# Mutating a minibinder against methylated DNA-protein cysteine methyltransferase

The target was methylated DNA-protein cysteine methyltransferase.

Target sequence: MDDVTEAGIYARESPYLDRYVQLGAASGRVLSVSFPEIPDDDAEDDHPVLDRIFEYLDTVEEITFEDVQVAMTMPTDRRAVLESVQSIPYGEQVSVETLARMTSGLSHEDDDDLILVRTALDENPAPLLIPDHRVRDGPSAAPPDVEQKLRSLEGL

Starting binder: SKEAQRARQYNLYIFFRTIMKDLRAWFEKKEAQGEQDPENTTIKMMRQLAYTVMNEARYLIGEIRAAGEKKLAGEVEELKRLIGELEAIVKKFE

Here is the predicted structure of the unmutated complex.
């Protein structure tokens, strides 16, 4: 279902995360996900993607985000890494080395490519939706306490 | 292949065109409502998102030019216009 919600900043408080989940969104796409303690001024709390995220946070069901469009506004090489991250199934994890191996055009034996992988994870615009918490030994764009709670949610 | 690269570039053009128009509309609405406080944190975040999108659209223009893809010349010109229009409105909020 196409999202006709206006561009803007949207936020809703998660008791599980002890933080807000905040989206920057436009044109039915998510531009950013963050987890502030205090939401940005006048942020709205109603967005279809927030409904899906809260279904994921609040239930024991395996919720996926295959139909949520994330705007990966980043260079092609870093985007390819994050696209590989999106392919990691719920409740599974991979290493940075494996992620490099999965990503077309990168070599897990090339230290510069492993640095590129870690950089892409660190610069992930939409943690949770692009599940960097499923990468075992890499950074996450989410705060450490949020990353740990997302891992705990999925039994990782 | 050259066809696959052009298709990817065209899809990115559609993506940036759509997003930049919607971001511009958001700022235009705020301006019309007189809601231009540069210390408002939603305005700060929307400005940041707009600059990120504009910079990536500029990168796409560079990729199309480096590839010599003349079939996308019209798309390049439209991206340049949209970048200019978005940047102009965003600066009113700084």
């Amino acid at each position: 279902m196409d999202d006709v919600t206006e561009a803007g900043i949207y936020a809703r408080e998660s008791p599980y995360l002890d933080r807000y989940v905040q989206l920057g969104a436009a044109s039915g796409r998510v531009l950013s996900v963050s987890f502030p303690e205090i939401p940005d001024d006048d942020a709205e709390d109603d967005h279809p993607v927030l409904d899906r995220i809260f279904e994921y946070l609040d239930t024991v069901e395996e919720i996926t985000f295959e139909d949520v469009q994330v705007a990966m506004t980043m260079p092609t090489d870093r985007r390819a890494v994050l696209e590989s991250v999106q392919s990691i199934p719920y409740g599974e994890q991979v290493s940075v080395e494996t992620l490099a191996r999965m990503t077309s055009g990168l070599s897990h034996e090339d230290d510069d490519d492993l640095i590129l992988v870690r950089t892409a994870l660190d610069e992930n615009p939409a943690p949770l939706l692009i599940p960097d918490h499923r990468v075992r030994d890499g950074p996450s764009a989410a705060p450490p306490d949020v990353e740990q709670k997302l891992r705990s949610l999925e039994g990782l | 292949s050259k066809e696959a690269q052009r298709a990817r570039q065209y899809n990115l053009y559609i993506f940036f065109r759509t997003i930049m128009k919607d971001l511009r509309a958001w700022f235009e609405k705020k301006e019309a409502q007189g809601e231009q406080d540069p210390e408002n944190t939603t305005i700060k975040m929307m400005r940041q998102l707009a600059y990120t999108v504009m910079n990536e659209a500029r990168y796409l223009i560079g990729e199309i030019r480096a590839a010599g893809e003349k079939k996308l010349a019209g798309e390049v010109e439209e991206l340049k216009r949209l970048i200019g229009e978005l940047e102009a409105i965003v600066k009113k909020f700084e």

All structures and binding effects here were computed rather than measured, so take them as predictions.

## Round 1: p.Leu23Ser

Leu23, in the binder's first helix, only grazed target Ala26. Here's my read on p.Leu23Ser: probably a large loss in predicted affinity.

The variant had no reliable placement on the target, and the starting design remained the current lead. With so little direct contact at stake, I suspect the small, polar serine weakened the binder's own hydrophobic packing.

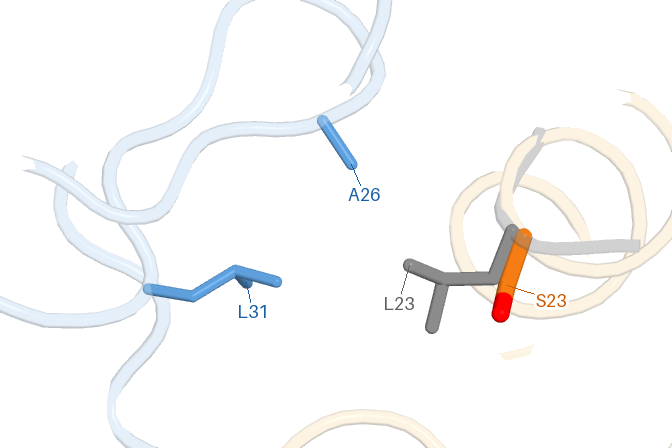
The p.Leu23Ser variant laid onto the earlier design's pose, with the old side chain gray, the new one orange, and target Ala26 and Leu31 blue. These views use one predicted model apiece and draw its polar contacts as dashes; only those that persist from model to model count as bonds in the text.

## Round 2: p.Thr42Asn

Binder Thr42, in the second helix, rested against target Ile9 and hydrogen-bonded to the backbone of target Asp41. Let's talk about p.Thr42Asn: it badly hurt predicted binding.

No convincing complex emerged, and threonine stayed. Asparagine can form hydrogen bonds, but it lacks threonine's methyl group, which probably suited the nonpolar Ile9.

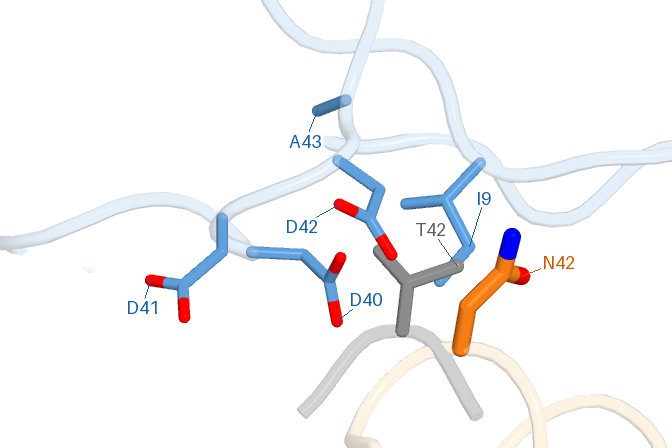
Binder p.Thr42Asn beside target Ile9 and Asp40 through Ala43.

## Round 3: p.Thr42Asp

The same binder threonine, with its contacts to target Ile9 and Asp41, next became aspartate. Grafting p.Thr42Asp onto the current lead greatly loosened its modeled grip.

The binding mode became uncertain, and the mutation was dropped. A carboxylate would be a poor partner for Ile9 and might be repelled by the target's acidic loop of Asp40, Asp41 and Asp42.

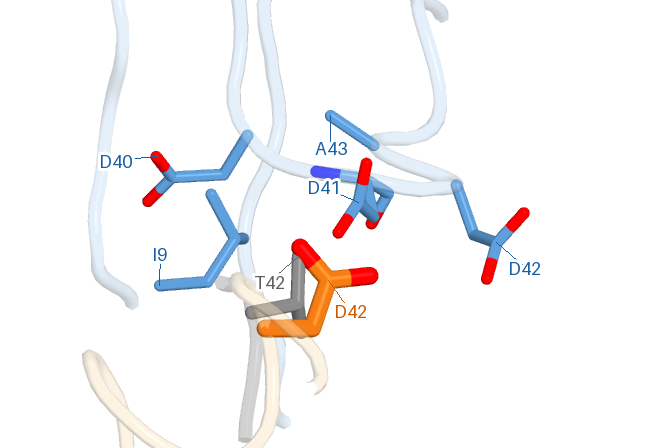
The p.Thr42Asp variant laid onto the earlier design's pose, near target Ile9 and Asp40 through Ala43.

## Round 4: p.Leu49Met

Leu49, in the binder's second helix, leaned on Leu31 in a target strand. The binder with p.Leu49Met was predicted to be a much weaker hit than the current lead.

Methionine touched target Gly24 as well as Leu31, and binder Thr42 gained contact with target Asp42. However, binder Thr41 lost its packing against target Asp40 and part of its hydrogen bonding to Asp41. The longer side chain may have shifted the helix at that anchor's expense. Leucine stayed.

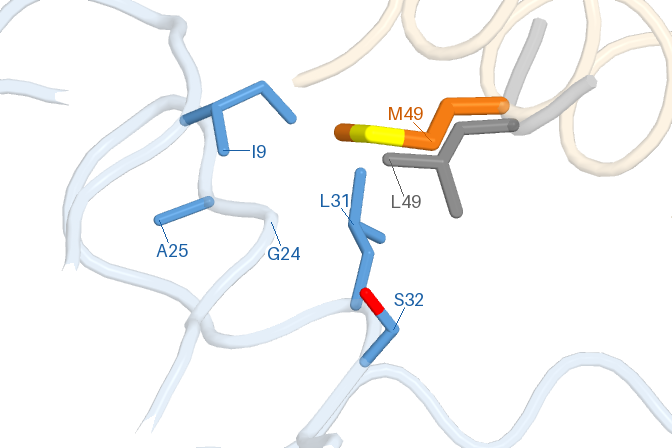
Binder p.Leu49Met with target Ile9, Gly24, Ala25, Leu31 and Ser32.

## Round 5: p.Thr52Ser

Binder Thr52, in the second helix, brushed target Thr73. The way I see it, p.Thr52Ser was a non-event for predicted binding.

Serine made similarly light contact, while binder Glu56 gained a hydrogen bond to the backbone of target Met74. Threonine's methyl group apparently contributed little here. The current lead did not change.

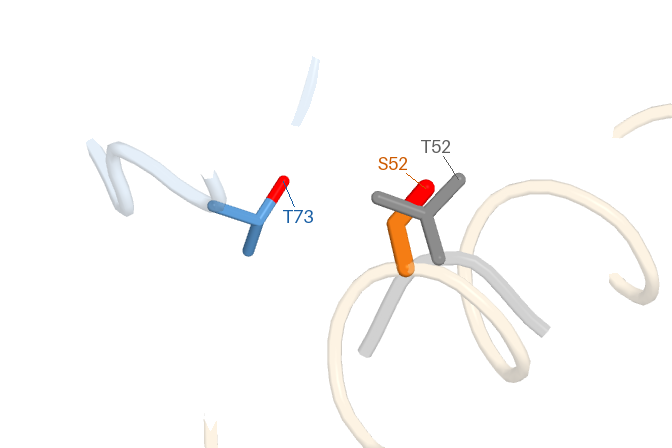
Binder p.Thr52Ser opposite target Thr73.

## Round 6: p.Asp22Glu

Asp22, in the binder's first helix, hydrogen-bonded to both the backbone and side chain of Ser27 in a target loop. My read on p.Asp22Glu: probably a steep fall in computed affinity.

The variant could not be placed with confidence, so aspartate stayed. Glutamate kept the charge but added a methylene, which likely pushed the carboxylate beyond a good fit to that loop.

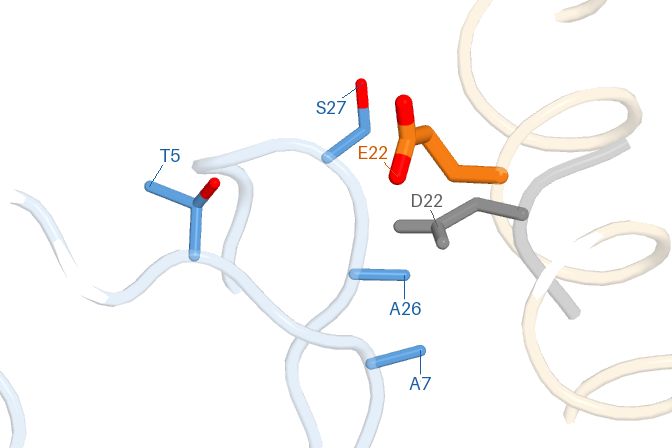
Binder p.Asp22Glu near target Thr5, Ala7, Ala26 and Ser27.

## Round 7: p.Thr41Lys

Thr41 began the binder's second helix, lying against target Asp40 and hydrogen-bonding to Asp41 through both backbone and side chain. As for p.Thr41Lys, it severely hurt predicted binding.

There was no trustworthy bound arrangement, and the mutation was discarded. Lysine's charge complemented the acidic loop, but its long, flexible side chain probably could not reproduce threonine's close hydrogen bonding.

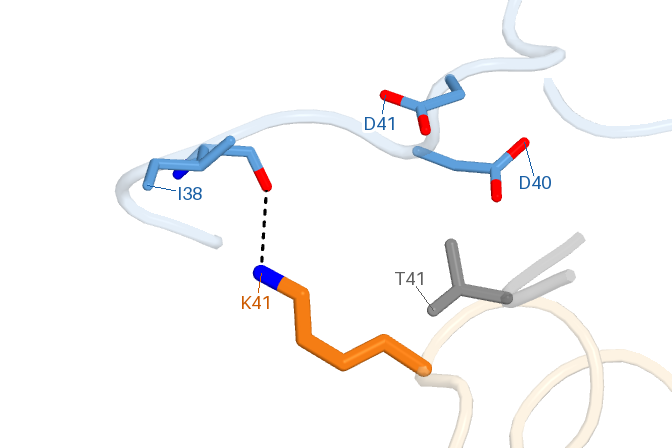
Binder p.Thr41Lys with target Ile38, Asp40 and Asp41.

## Round 8: p.Ile19Tyr

Binder Ile19, in the first helix, lightly touched target Ala26, Ser27, Arg29 and Leu31. Putting p.Ile19Tyr into the current lead sharply loosened its predicted grip.

The complex was too uncertain to assign contacts, and isoleucine stayed. Light contact with several neighbors can signal a confined space, and the tyrosine ring may not have fitted.

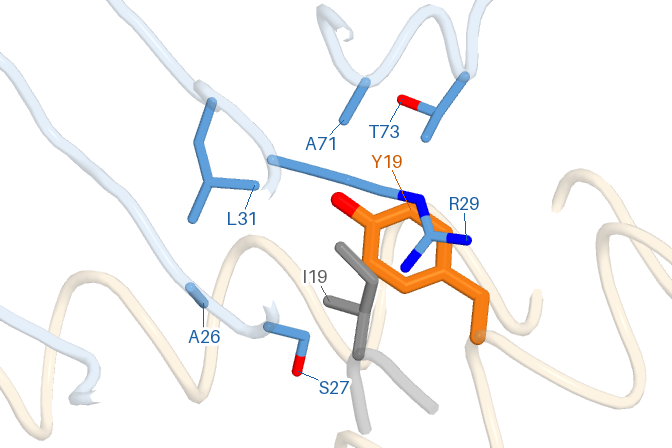
Binder p.Ile19Tyr among target Ala26, Ser27, Arg29, Leu31, Ala71 and Thr73.

## Round 9: p.Asn40Lys

Asn40, in the binder loop before the second helix, hydrogen-bonded to target Asp42. With p.Asn40Lys, the binder was a far weaker predicted hit than the current lead.

It found no well-defined position on the target and was set aside. Asparagine often caps the start of a helix, so lysine may have cost both the hydrogen bond and some local structure.

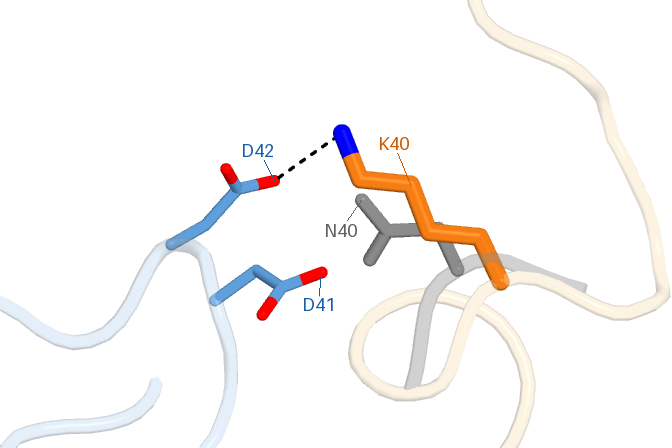
Binder p.Asn40Lys beside target Asp41 and Asp42.

## Round 10: p.Thr42Tyr

Tyrosine replaced binder Thr42, which had contacted target Ile9 and the Asp41 backbone. To my eye, p.Thr42Tyr was a loss for predicted binding.

Tyrosine lay against target Gly8, Ile9, Asp40 and Asp42 and hydrogen-bonded to the Ile9 backbone, while its own backbone bonded to Asp40. Binder Met45 also reached target Asp40, and binder Glu63 bonded to target Thr76. In exchange, binder Asn40 lost its bond to Asp42, and binder Thr41 lost some bonding to Asp41. The ring plausibly preserved nonpolar contact better than asparagine or aspartate had, but displaced its neighbors. Threonine stayed.

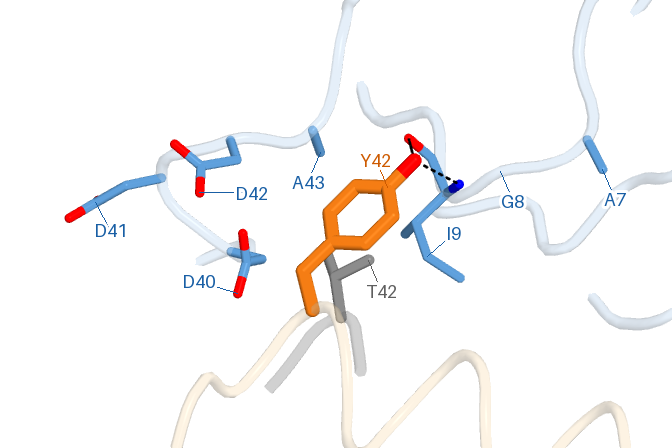
Binder p.Thr42Tyr with target Ala7 through Ile9 and Asp40 through Ala43.

## Round 11: p.Asn40His

Binder Asn40, the loop residue bonded to target Asp42, became histidine. Here's my read on p.Asn40His: probably a major loss in modeled affinity.

No dependable binding mode appeared, and asparagine was retained. Together with the lysine result, this suggested that the turn depended on a compact side chain with particular hydrogen-bond geometry.

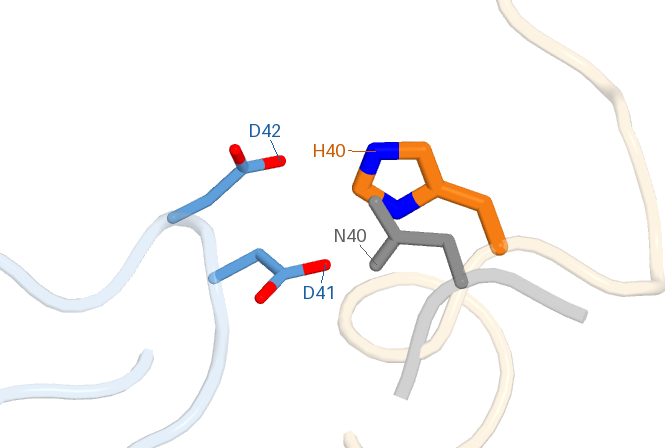
Binder p.Asn40His near target Asp41 and Asp42.

## Round 12: p.Met46Leu

Met46, in the binder's second helix, stretched across target Ala7, Gly8 and Ile9. Let's talk about p.Met46Leu: it hurt predicted binding a great deal.

The variant's placement was unresolved, so methionine stayed. Both residues are hydrophobic, but the shorter, branched leucine probably could not follow the target surface around Gly8 as closely.

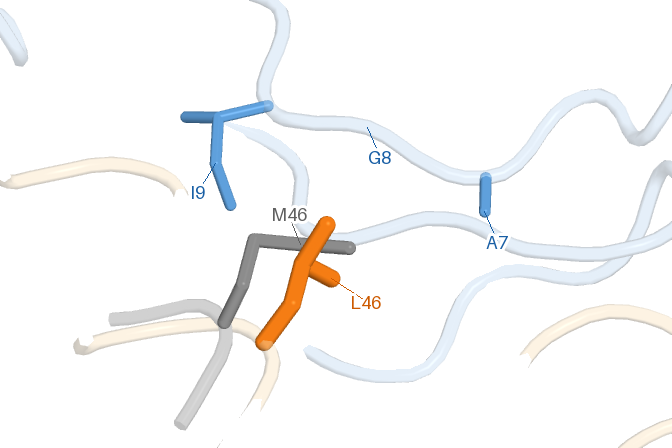
Binder p.Met46Leu against target Ala7, Gly8 and Ile9.

## Round 13: p.Thr18Asp

Binder Thr18, in the first helix, hydrogen-bonded through its backbone to target Ser27. Grafting p.Thr18Asp onto the current lead improved its predicted grip, and the mutation was carried forward.

Aspartate only skimmed target Ser27 and Arg29, and binder Asp22 lost its bond to the Ser27 side chain, so the contacts did not explain the gain. Attraction to the positive Arg29 was possible, although no salt bridge appeared.

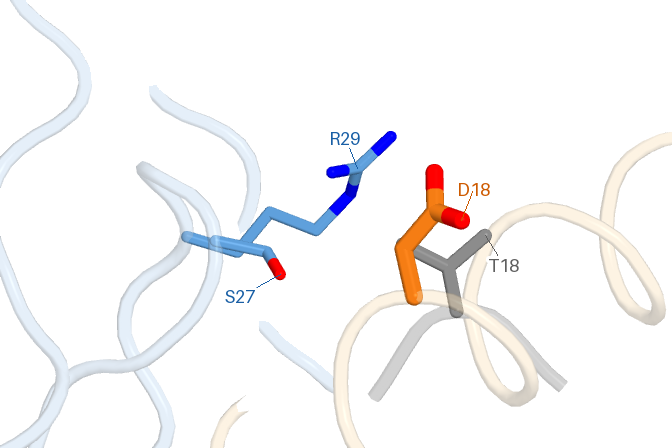
Binder p.Thr18Asp beside target Ser27 and Arg29.

## Round 14: p.Glu56Gly

Glu56, in the binder's second helix, pressed against Thr73 in a target loop. The binder with p.Glu56Gly was a stronger predicted hit and took over as the current lead.

Glycine kept only faint contact with Thr73. Because glycine usually destabilizes helices, I suspect that removing a crowded or poorly placed charged side chain outweighed that cost.

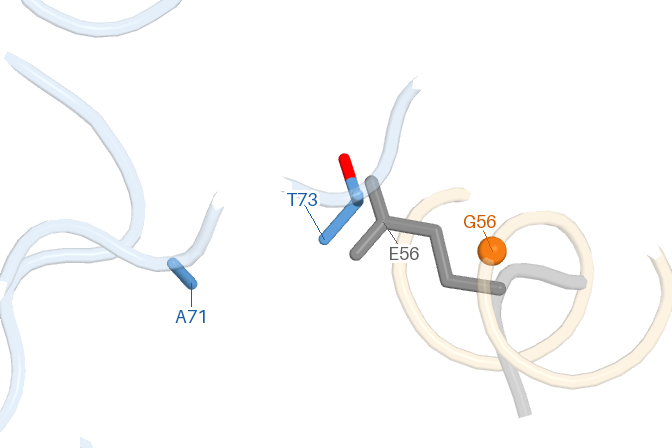
Binder p.Glu56Gly opposite target Ala71 and Thr73.

## Round 15: p.Phe15Met

In the current lead, Phe15 of the first helix sat against target Arg29 and Ala71. The way I see it, p.Phe15Met was a gain for predicted binding, and it was kept alongside Asp18 and Gly56.

Methionine retained those partners and added target Thr73, while binder Leu12 came to rest on target Arg79. A flexible side chain may have fitted this patch better than a rigid ring, letting the helix settle against the target.

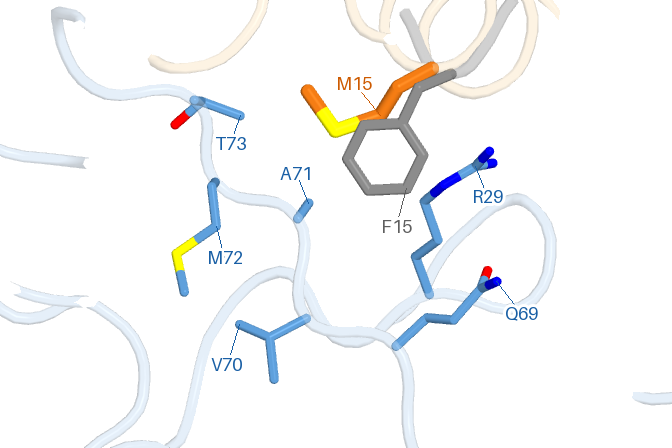
Binder p.Phe15Met with target Arg29 and Gln69 through Thr73.

## Round 16: p.Met45Arg

Binder Met45, in the second helix, lay against target Ile9. My read on p.Met45Arg: probably no real difference in predicted affinity.

Arginine maintained the Ile9 contact and added packing and a salt bridge with target Asp40. Its hydrocarbon stem likely stood in for methionine, while the cost of desolvating the charges may have offset the bridge. The current lead kept methionine.

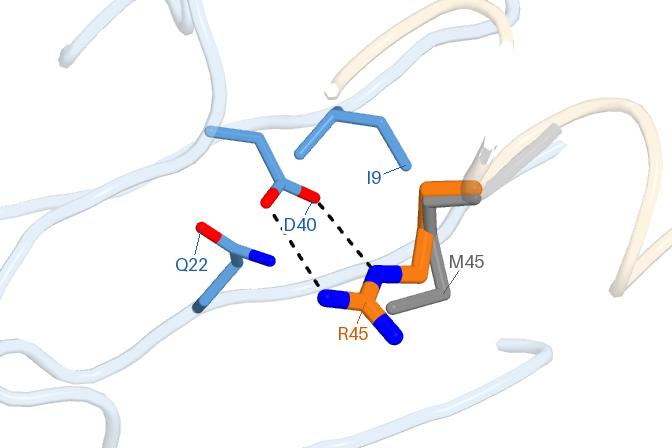
Binder p.Met45Arg near target Ile9, Gln22 and Asp40.

## Round 17: p.Ile14Leu

Ile14, in the binder's first helix, made glancing contact with target Arg29. As for p.Ile14Leu, it left predicted binding about the same.

Leucine had no persistent target contact, suggesting that this position contributed little to the interface. The mutation was not kept.

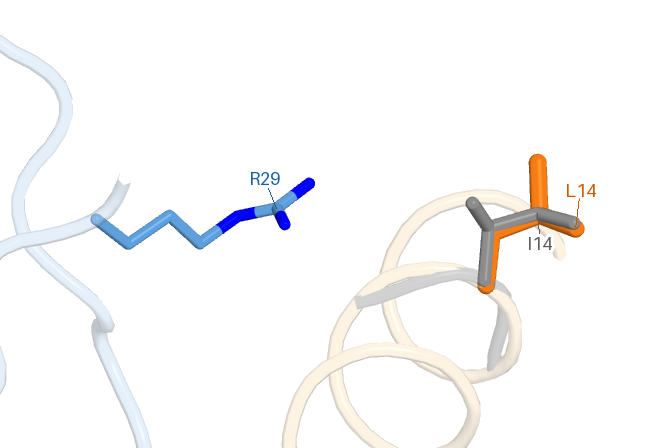
Binder p.Ile14Leu with target Arg29.

## Round 18: p.Leu12Ser

Binder Leu12, in the first helix, rested on Arg79 in a target helix. Adding p.Leu12Ser to the current lead left its modeled grip essentially unchanged.

Serine hydrogen-bonded to Arg79, apparently an even trade for the lost packing, since arginine offers both a nonpolar stem and a polar tip. Leucine stayed.

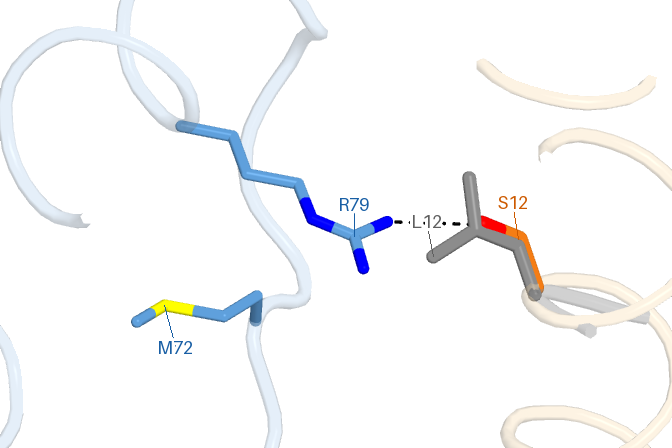
Binder p.Leu12Ser beside target Met72 and Arg79.

## The final design and what the target wants

The best design combined p.Phe15Met, p.Thr18Asp and p.Glu56Gly, and its predicted binding was far better than that of the starting binder.

Final binder: SKEAQRARQYNLYIMFRDIMKDLRAWFEKKEAQGEQDPENTTIKMMRQLAYTVMNGARYLIGEIRAAGEKKLAGEVEELKRLIGELEAIVKKFE

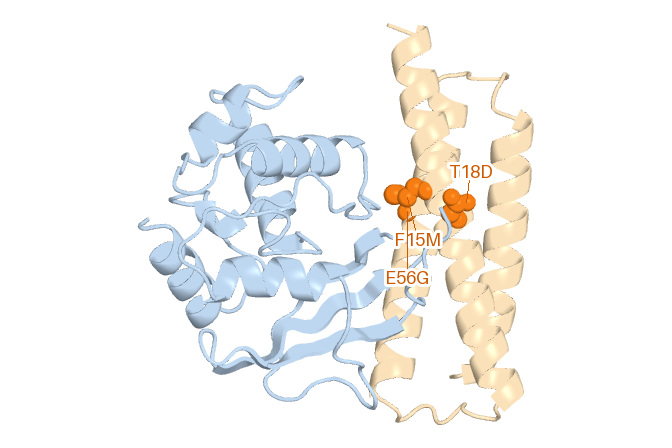
The whole final complex, with the target pale blue, the binder pale orange, and side chains that differ from the start as orange spheres.

At the target's acidic loop, the predictions favored compact, neutral hydrogen-bonding residues: binder Asn40, Thr41 and Thr42, the last also covering target Ile9. Across the target's strands they favored hydrophobic side chains of specific shapes, with flexible Met46 and branched Ile19, Leu23 and Leu49 on the binder. Near target Ser27 and Arg29, they preferred aspartate at binder positions 18 and 22. Around target Thr73, they preferred methionine at binder position 15 and glycine over glutamate at 56.

The final model also paired binder Trp26 with target Ala7, binder Lys29 with target Glu6, and binder Phe16, Tyr59 and Glu63 with target Thr73, Pro75 and Thr76, respectively, though no round mutated these positions. Binder positions 12, 14, 45 and 52 each tolerated the replacement tried.

The predictions argued against serine at binder position 23, tyrosine at 19, asparagine, aspartate or tyrosine at 42, and histidine at 40. They also disfavored lysine at 40 or 41 despite its complementary charge. Even conservative swaps at 22, 46 and 49 carried large predicted penalties, so the favored binder kept side-chain length and branching intact at those positions.